Side-chain choices in a minibinder against an FAD-binding protein

How can a small helical protein fit a surface where long, charged side chains lie beside valines, prolines and aromatic rings? It must cover the nonpolar groups without taking water from polar ones and leaving them unpartnered. That is the problem posed by this site on an FAD-binding FR-type domain-containing protein from Actinomycetes.

Target sequence: MGNTRGAGRQQLPTRVRAVTVLTPHLREIELAGPGLPRLRPRPGAHLVLHVPDGDGVARRVYSIWRLRDAVLTIRVVLHCTGGPGCTWATTVQPGDRIVVEPPRSKITLDGSAAFHLFIGDETGAVPLPAMRAAVPPAVPTLGLFSADEEIPGLAPLLQVRSLLPALQGLELPAGRGTAYVAGSADLCRRVQRHLIEQRGWHRGSVLVQPQWAPGHPGFGAGP

Starting binder, 63 residues: MSLVDFLNKLGIELSDNMKLFLDFYDEDIQEEMSPEEVEQLVKEHGEEGAKKIISDKIKDFYS

This is the structural model for those sequences.
């Protein structure tokens, strides 16, 4: 039985076209299906997949790497075990069916920015390079990403071991920039705080997209 | 109304990380757990019971 609350939302049947193991902790999954060619997601969009969960499905959010030639590509970072999303991503085979919901975008490129700054962890390295690819070539882009494994397709954005020290030392282009921060909720908050409190950025110029939260996301639970 | 605003009105304490996450994905999460369903959980299980159920459901959403 489908999601009763989402009865009015379009459900798009797809098939897995390809699964590529990019690193031990990174999967690239290509989907195809009749509803996909009409989609026009903005760069950095995410969508809901209905992954298997026992006899039913669980709704899971993934960031879009690319939609091109009617093939929708996601990348899944494997930093959880035992959950239905991680189980699906590690066991899925070409030919398998999966339902997706149409993409959504909460952060989009700021066309008025003098430069764009992309900051994240390995999960942010899915939507943010997609956003960078859509920036006009004449507008400067910079990026800093923290990850233990080399991230395929991240260049020319930089991969660093320690994000905040690298950000503190980063020389920025002239003018008002817009920052796009994607990764753990904690990373998003720390980078946002740094930019606003220590670099004097306006809150409206720091856009955040949390990709995950560590542990059990309990209410009232702190670090 | 956002789920974060609704939970705040019920006096349910949320971590800053959880607020950020819920606000960003509000539409997607509310398709699984509406404010009305949250209110019913609080009535049936109390605040702490509802927090556990909500937290478990959110964790399943991202696992």
């Amino acid at each position: 039985m489908g999601n009763t609350r989402g009865a009015g939302r379009q459900q798009l049947p797809t098939r897995v076209r390809a699964v590529t193991v990019l690193t031990p902790h990174l999967r690239e999954i290509e989907l195809a299906g009749p509803g996909l060619p009409r989609l026009r997601p903005r760069p950095g969009a995410h969508l809901v997949l209905h992954v298997p969960d026992g006899d039913g499905v669980a709704r899971r959010v993934y960031s879009i790497w690319r939609l091109r030639d009617a093939v929708l590509t996601i990348r899944v970072v494997l930093h959880c075990t035992g959950g239905p999303g991680c189980t699906w991503a590690t066991t899925v085979q070409p030919g398998d069916r999966i339902v997706v919901e149409p993409p959504r975008s909460k952060i989009t490129l700021d066309g008025s920015a003098a430069f764009h700054l992309f900051i994240g962890d390995e999960t942010g390295a899915v939507p943010l390079p997609a956003m960078r690819a859509a920036v006009p070539p004449a507008v400067p882009t910079l990026g800093l990403f923290s990850a233990d494994e080399e991230i395929p397709g991240l260049a020319p954005l930089l991969q660093v071991r320690s994000l905040l020290p690298a950000l503190q030392g980063l020389e920025l282009p002239a003018g008002r920039g817009t920052a796009y921060v994607a990764g753990s909720a904690d990373l998003c908050r720390r980078v946002q705080r740094h930019l606003i409190e220590q670099r004097g950025w306006h809150r409206g110029s720091v856009l955040v997209q949390p990709q995950w939260a560590p542990g059990h996301p309990g209410f009232g639970a702190g670090p | 109304m956002s789920l974060v605003d609704f939970l705040n009105k019920l006096g349910i304490e949320l971590s800053d990380n959880m607020k950020l996450f819920l606000d960003f994905y509000d539409e997607d999460i509310q398709e699984e757990m509406s404010p009305e369903e949250v209110e019913q959980l609080v009535k049936e299980h109390g605040e702490e019971g509802a927090k556990k159920i909500i937290s478990d459901k959110i964790k399943d959403f991202y696992s």

No binder here has been made or tested; all structures and binding effects are computed. Each variant is built on the incumbent, the best design so far, and compared with it.

With D56E, in helix 4, would the binder hold the target more firmly?

Prediction: No, about as firmly as before. Neither Asp56 nor the longer Glu56 makes a lasting contact with the target, and the charge is unchanged. The starting design remains the incumbent.

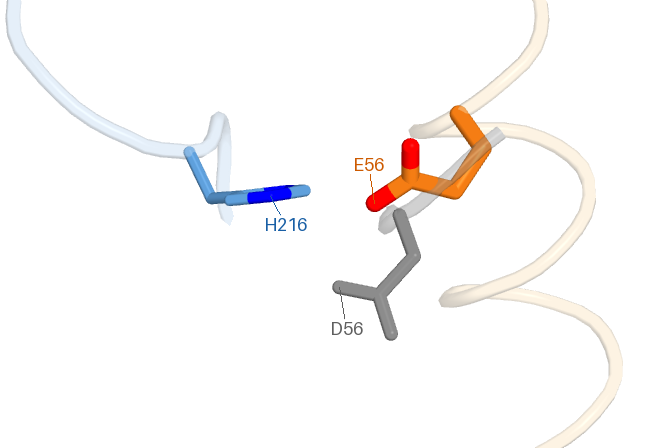
D56E near target His216, with the old side chain gray, the new one orange and the target blue. Each close-up shows one of several predicted models, with close polar atoms joined by dashes; some don't hold up in repeat predictions, and the text doesn't count them.

Would N17F/K51Y, in helices 2 and 4, disrupt binding?

Prediction: Yes, binding is weakened, and the pair is dropped. In the incumbent, Asn17 lies against target Ala185 and Asp186 and hydrogen-bonds to Arg189, while binder Lys51 rests on target Phe219. The variant cannot be placed reliably on the target. Phenylalanine cannot supply that hydrogen bond, but either replacement could be responsible.

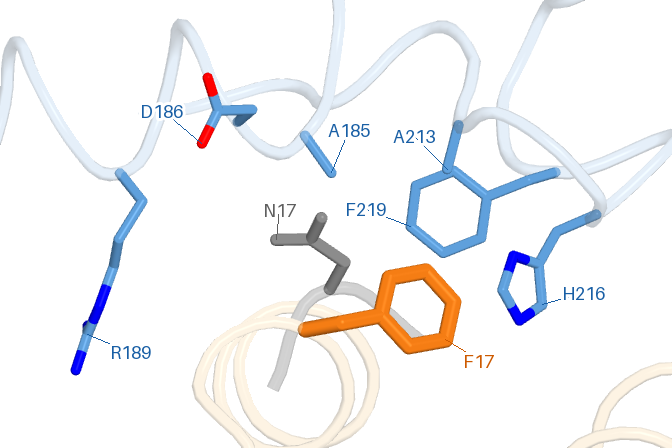
N17F beside target Ala185, Asp186 and Arg189.

Statement: F21S, in helix 2, would impair recognition of the target. True?

Prediction: Not true; recognition stays steady. Binder Phe21 covers target Pro210, Gln211 and Trp212, whereas the small Ser21 touches Phe219. The binder shifts, losing contacts with target His46 but gaining others, including a salt bridge from its Asp28 to target Lys106. These gains may offset the missing ring. The incumbent stays.

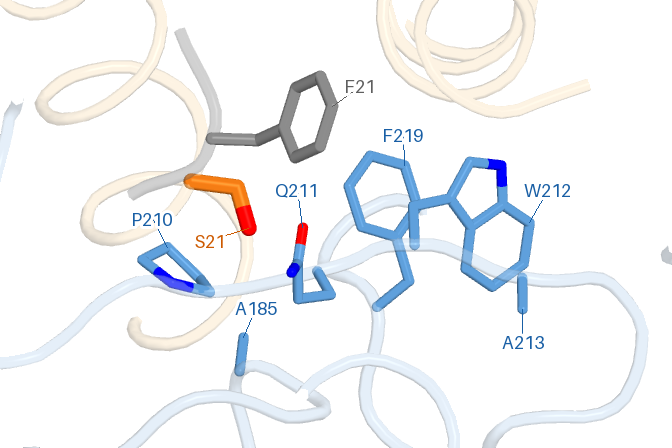
F21S among target Pro210, Gln211, Trp212 and Phe219.

Would the binder grip more firmly with Y25E, in helix 2?

Prediction: No, far less firmly. Binder Tyr25 lies against target His46 and Pro210, hydrogen-bonding to the Pro210 backbone and to Gln211. No dependable pose emerges with Glu25. A carboxylate offers neither a broad ring nor a donor for a backbone carbonyl, which probably explains the large loss. Tyr25 is kept.

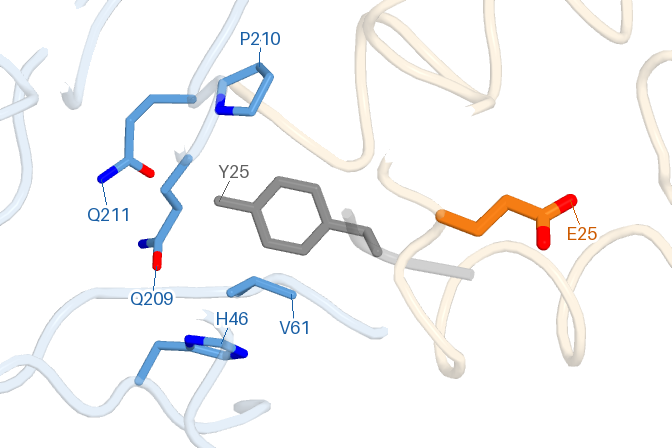
Y25E facing target His46, Pro210 and Gln211.

Would K51M, in helix 4, disrupt binding?

Prediction: Yes, binding suffers, so Lys51 stays. The lysine touches target Phe219, and methionine might seem a natural partner for that ring, yet the variant's placement is uncertain. Both variants lacking this lysine fare worse, suggesting that its charge or polarity matters, although the contacts do not show why.

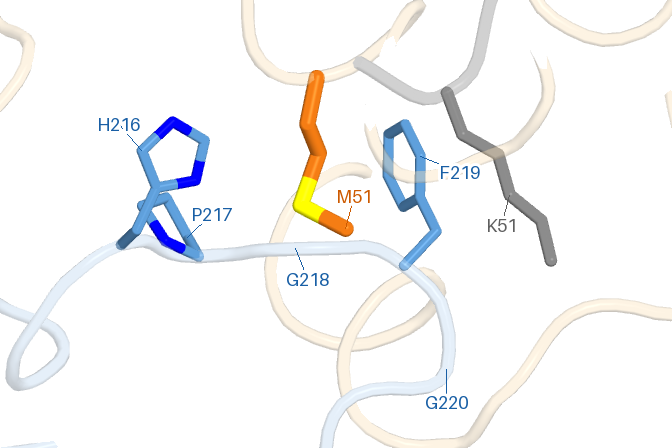
K51M, laid onto the incumbent's pose, near target Phe219.

Statement: E31D, in helix 2, would impair recognition. True?

Prediction: Not true; recognition improves, and this variant becomes the incumbent. Binder Glu31 forms salt bridges with target Arg9, Arg59 and Arg104. The shorter Asp31 keeps only the Arg104 bridge, still touches Arg9 and remains near the like-charged Glu101. Binder Glu27 takes over from Asp28 in packing against target Arg104. A less flexible acid may cost less to hold in place, but the contacts alone do not explain the gain.

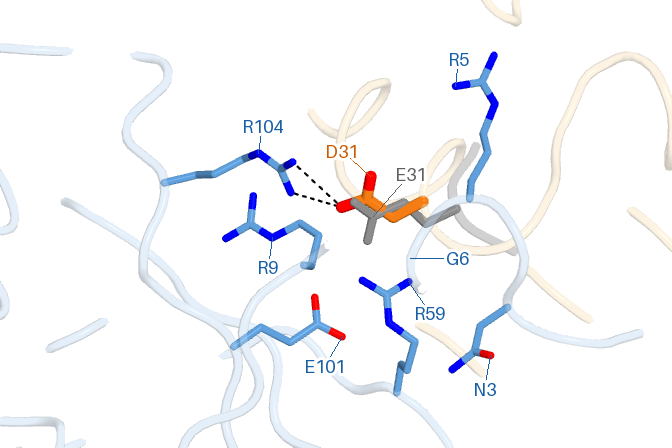
E31D among target Arg9, Arg59, Glu101 and Arg104.

Given N17D, in helix 2, would the binder hold on more tightly?

Prediction: No, about as tightly, and the incumbent stands. Its Asn17 hydrogen-bonds to target Asp186 and Arg189. Asp17 instead forms a salt bridge with Arg189 and a hydrogen bond to target His216. Meanwhile binder Asp16 loses its own bridge to that arginine, so one acid seems merely to stand in for another.

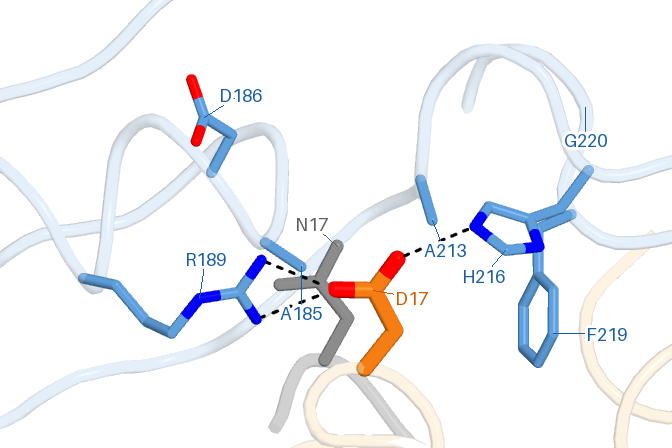
N17D near target Asp186, Arg189 and His216.

Would E37D/Y62V, in helices 3 and 4, disrupt binding?

Prediction: No, it greatly enhances binding, and both replacements are carried forward. Binder Asp37 touches target Met1, where Glu37 has no steady partner. Binder Tyr62 leans on target Val61, whereas Val62 makes a backbone hydrogen bond with target Arg60. Binder Phe61 and Ser63 also gain backbone-to-backbone hydrogen bonds with target Val61 and Cys86, respectively. The smaller valine may let the binder's tail settle closer, though neither replacement can be credited alone.

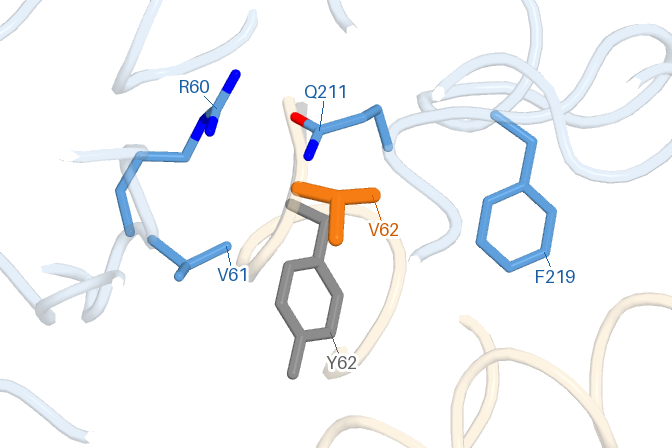
Y62V beside target Arg60 and Val61.

Statement: Y25H, in helix 2, would impair recognition. True?

Prediction: True, recognition is impaired, and Tyr25 stays. Binder His25 preserves the hydrogen bond to the backbone of target Pro210, but loses tyrosine's packing against target His46 and Val61, and the pose shifts. The hydrogen bond alone appears insufficient; the larger ring probably matters too.

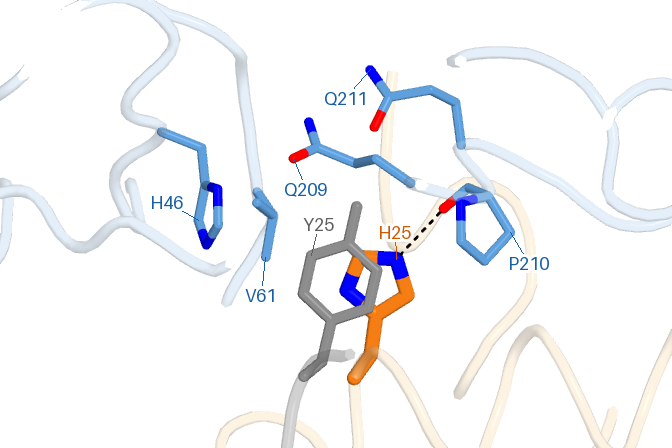
Y25H facing target His46, Val61 and Pro210.

With D28N, in helix 2, would the binder attach more firmly?

Prediction: No, less firmly. Binder Asp28 hydrogen-bonds to target His46 and forms a salt bridge with Arg104. Neutral Asn28 keeps a backbone hydrogen bond with target Arg59, but loses the His46 bond and exchanges the bridge for a hydrogen bond and packing. Since the side chains are similar in size, the carboxylate itself seems important. Asp28 is retained.

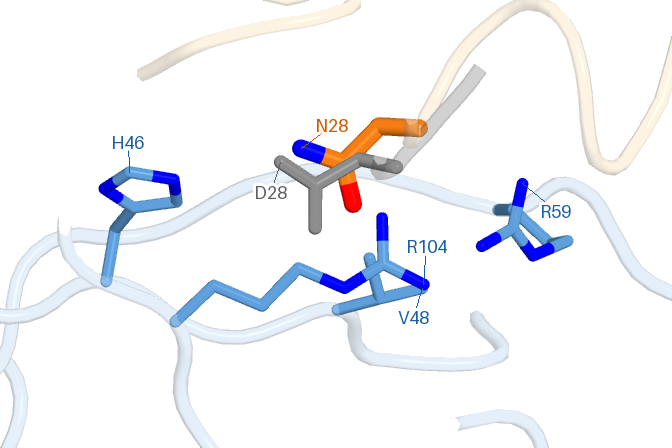
D28N among target His46, Val48, Arg59 and Arg104.

Would N17H, in helix 2, interfere with binding?

Prediction: No, binding looks undisturbed. In this incumbent, Asn17 only rests against target Ala185. His17 keeps that contact and also reaches target Asp186, apparently adding too little to matter. The incumbent is unchanged.

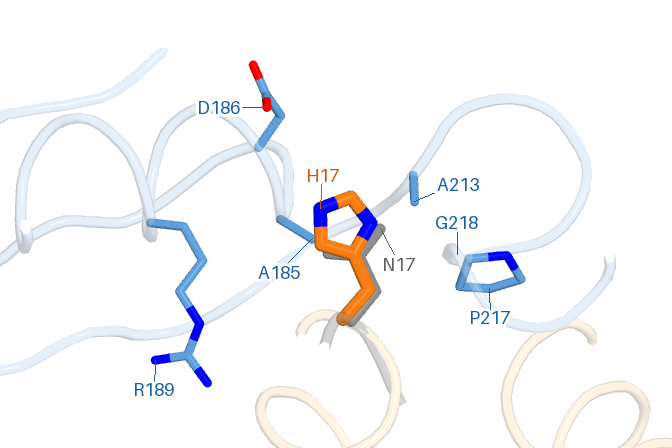
N17H next to target Ala185 and Asp186.

Statement: N17W, at the same position, would impair recognition. True?

Prediction: Not true; recognition holds steady, and Asn17 stays. Binder Trp17 lies against target Ala213 and Pro214 instead of Ala185. Elsewhere the binder gains a contact with target Val61 and loses some with Phe219. Tolerance of so large a ring hints that K51Y is the liability in N17F/K51Y, though the backgrounds differ.

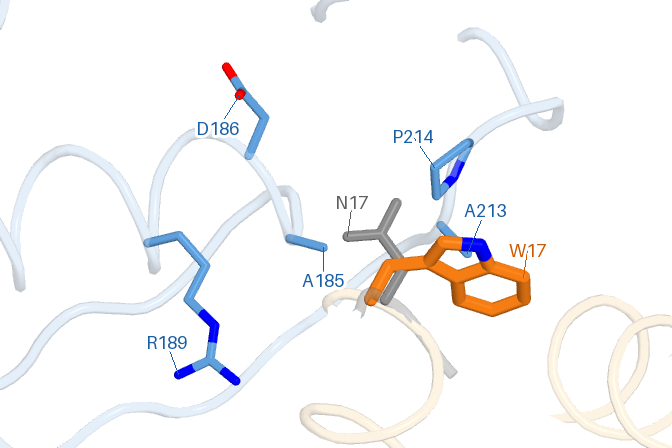
N17W near target Ala185, Ala213 and Pro214.

Would the binder hold the target more firmly with F21L, in helix 2?

Prediction: Yes, more firmly, making this variant the incumbent. Binder Phe21 spreads across target Ala185, Pro210 through Ala213, and Phe219, while Leu21 touches only Pro210. Elsewhere, binder Asp28 gains packing against target Arg104, binder Asp60 a backbone hydrogen bond with target Arg60, and binder Val62 a contact with target Val61. Leucine may let the rest of the interface seat better while keeping a nonpolar contact with the proline that serine lacks.

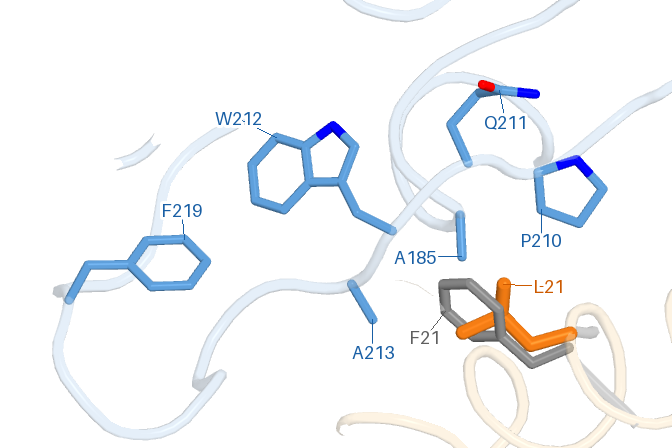
F21L beside target Pro210, Gln211 and Trp212.

Would F61Y, in helix 4, disrupt binding?

Prediction: Yes, binding weakens, so Phe61 is kept. Its ring sits against target Val48, Arg59 and Val61. Binder Tyr61 retains the backbone hydrogen bond with Val61 but loses Val48, and the neighbouring binder Val62 loses its contact with target Val61. The added hydroxyl probably fits poorly against this largely nonpolar patch.

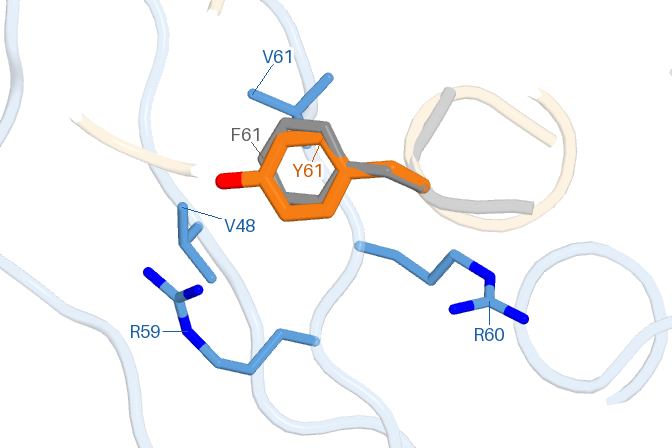
F61Y against target Val48, Arg59 and Val61.

Statement: D16Q, in helix 2, would impair recognition. True?

Prediction: Not true; recognition is much the same. Binder Gln16 lies along target Arg189 as Asp16 does, but without the salt bridge. That bridge seems to contribute little, as is common where water competes for both charges. Asp16 stays.

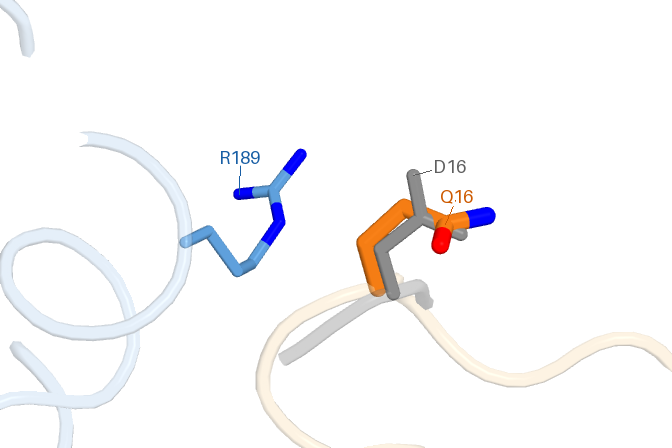
D16Q alongside target Arg189.

Which design comes out best overall?

The variant carrying F21L/E31D/E37D/Y62V is predicted to bind far better than the start, and its interface is modelled with confidence.

Final sequence: MSLVDFLNKLGIELSDNMKLLLDFYDEDIQDEMSPEDVEQLVKEHGEEGAKKIISDKIKDFVS

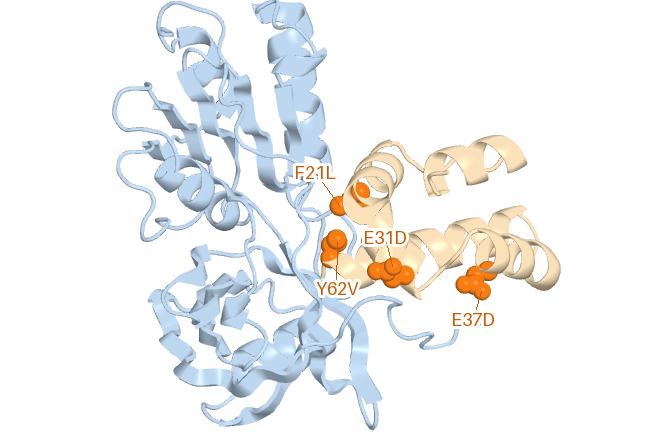
The final complex, with the target pale blue, the binder pale orange and the side chains that differ from the start as orange spheres.

What does this target want from a binder?

The predictions favor an interface carried by helix 2 and the end of helix 4. On helix 2, binder Leu20, Leu21 and Phe24 gather around target Pro210, with leucine preferred to phenylalanine at 21. Binder position 25 is best served by tyrosine, which combines ring packing with a hydrogen bond to the target backbone. Acids face target Arg104, with aspartate favored over asparagine at binder position 28 and over glutamate at 31. On helix 4, the predictions favor Lys51, Phe61 and the compact Val62, the last assessed only together with Asp37 in helix 3.

Binder positions 16 and 56 tolerate the modest changes tried, and 17 accepts varied side chains, all without predicted gain. The modelled results argue against shrinking or removing the ring at 25, neutralizing 28, adding a hydroxyl at 61 or making 51 nonpolar, and against assuming that more contacts mean a firmer hold.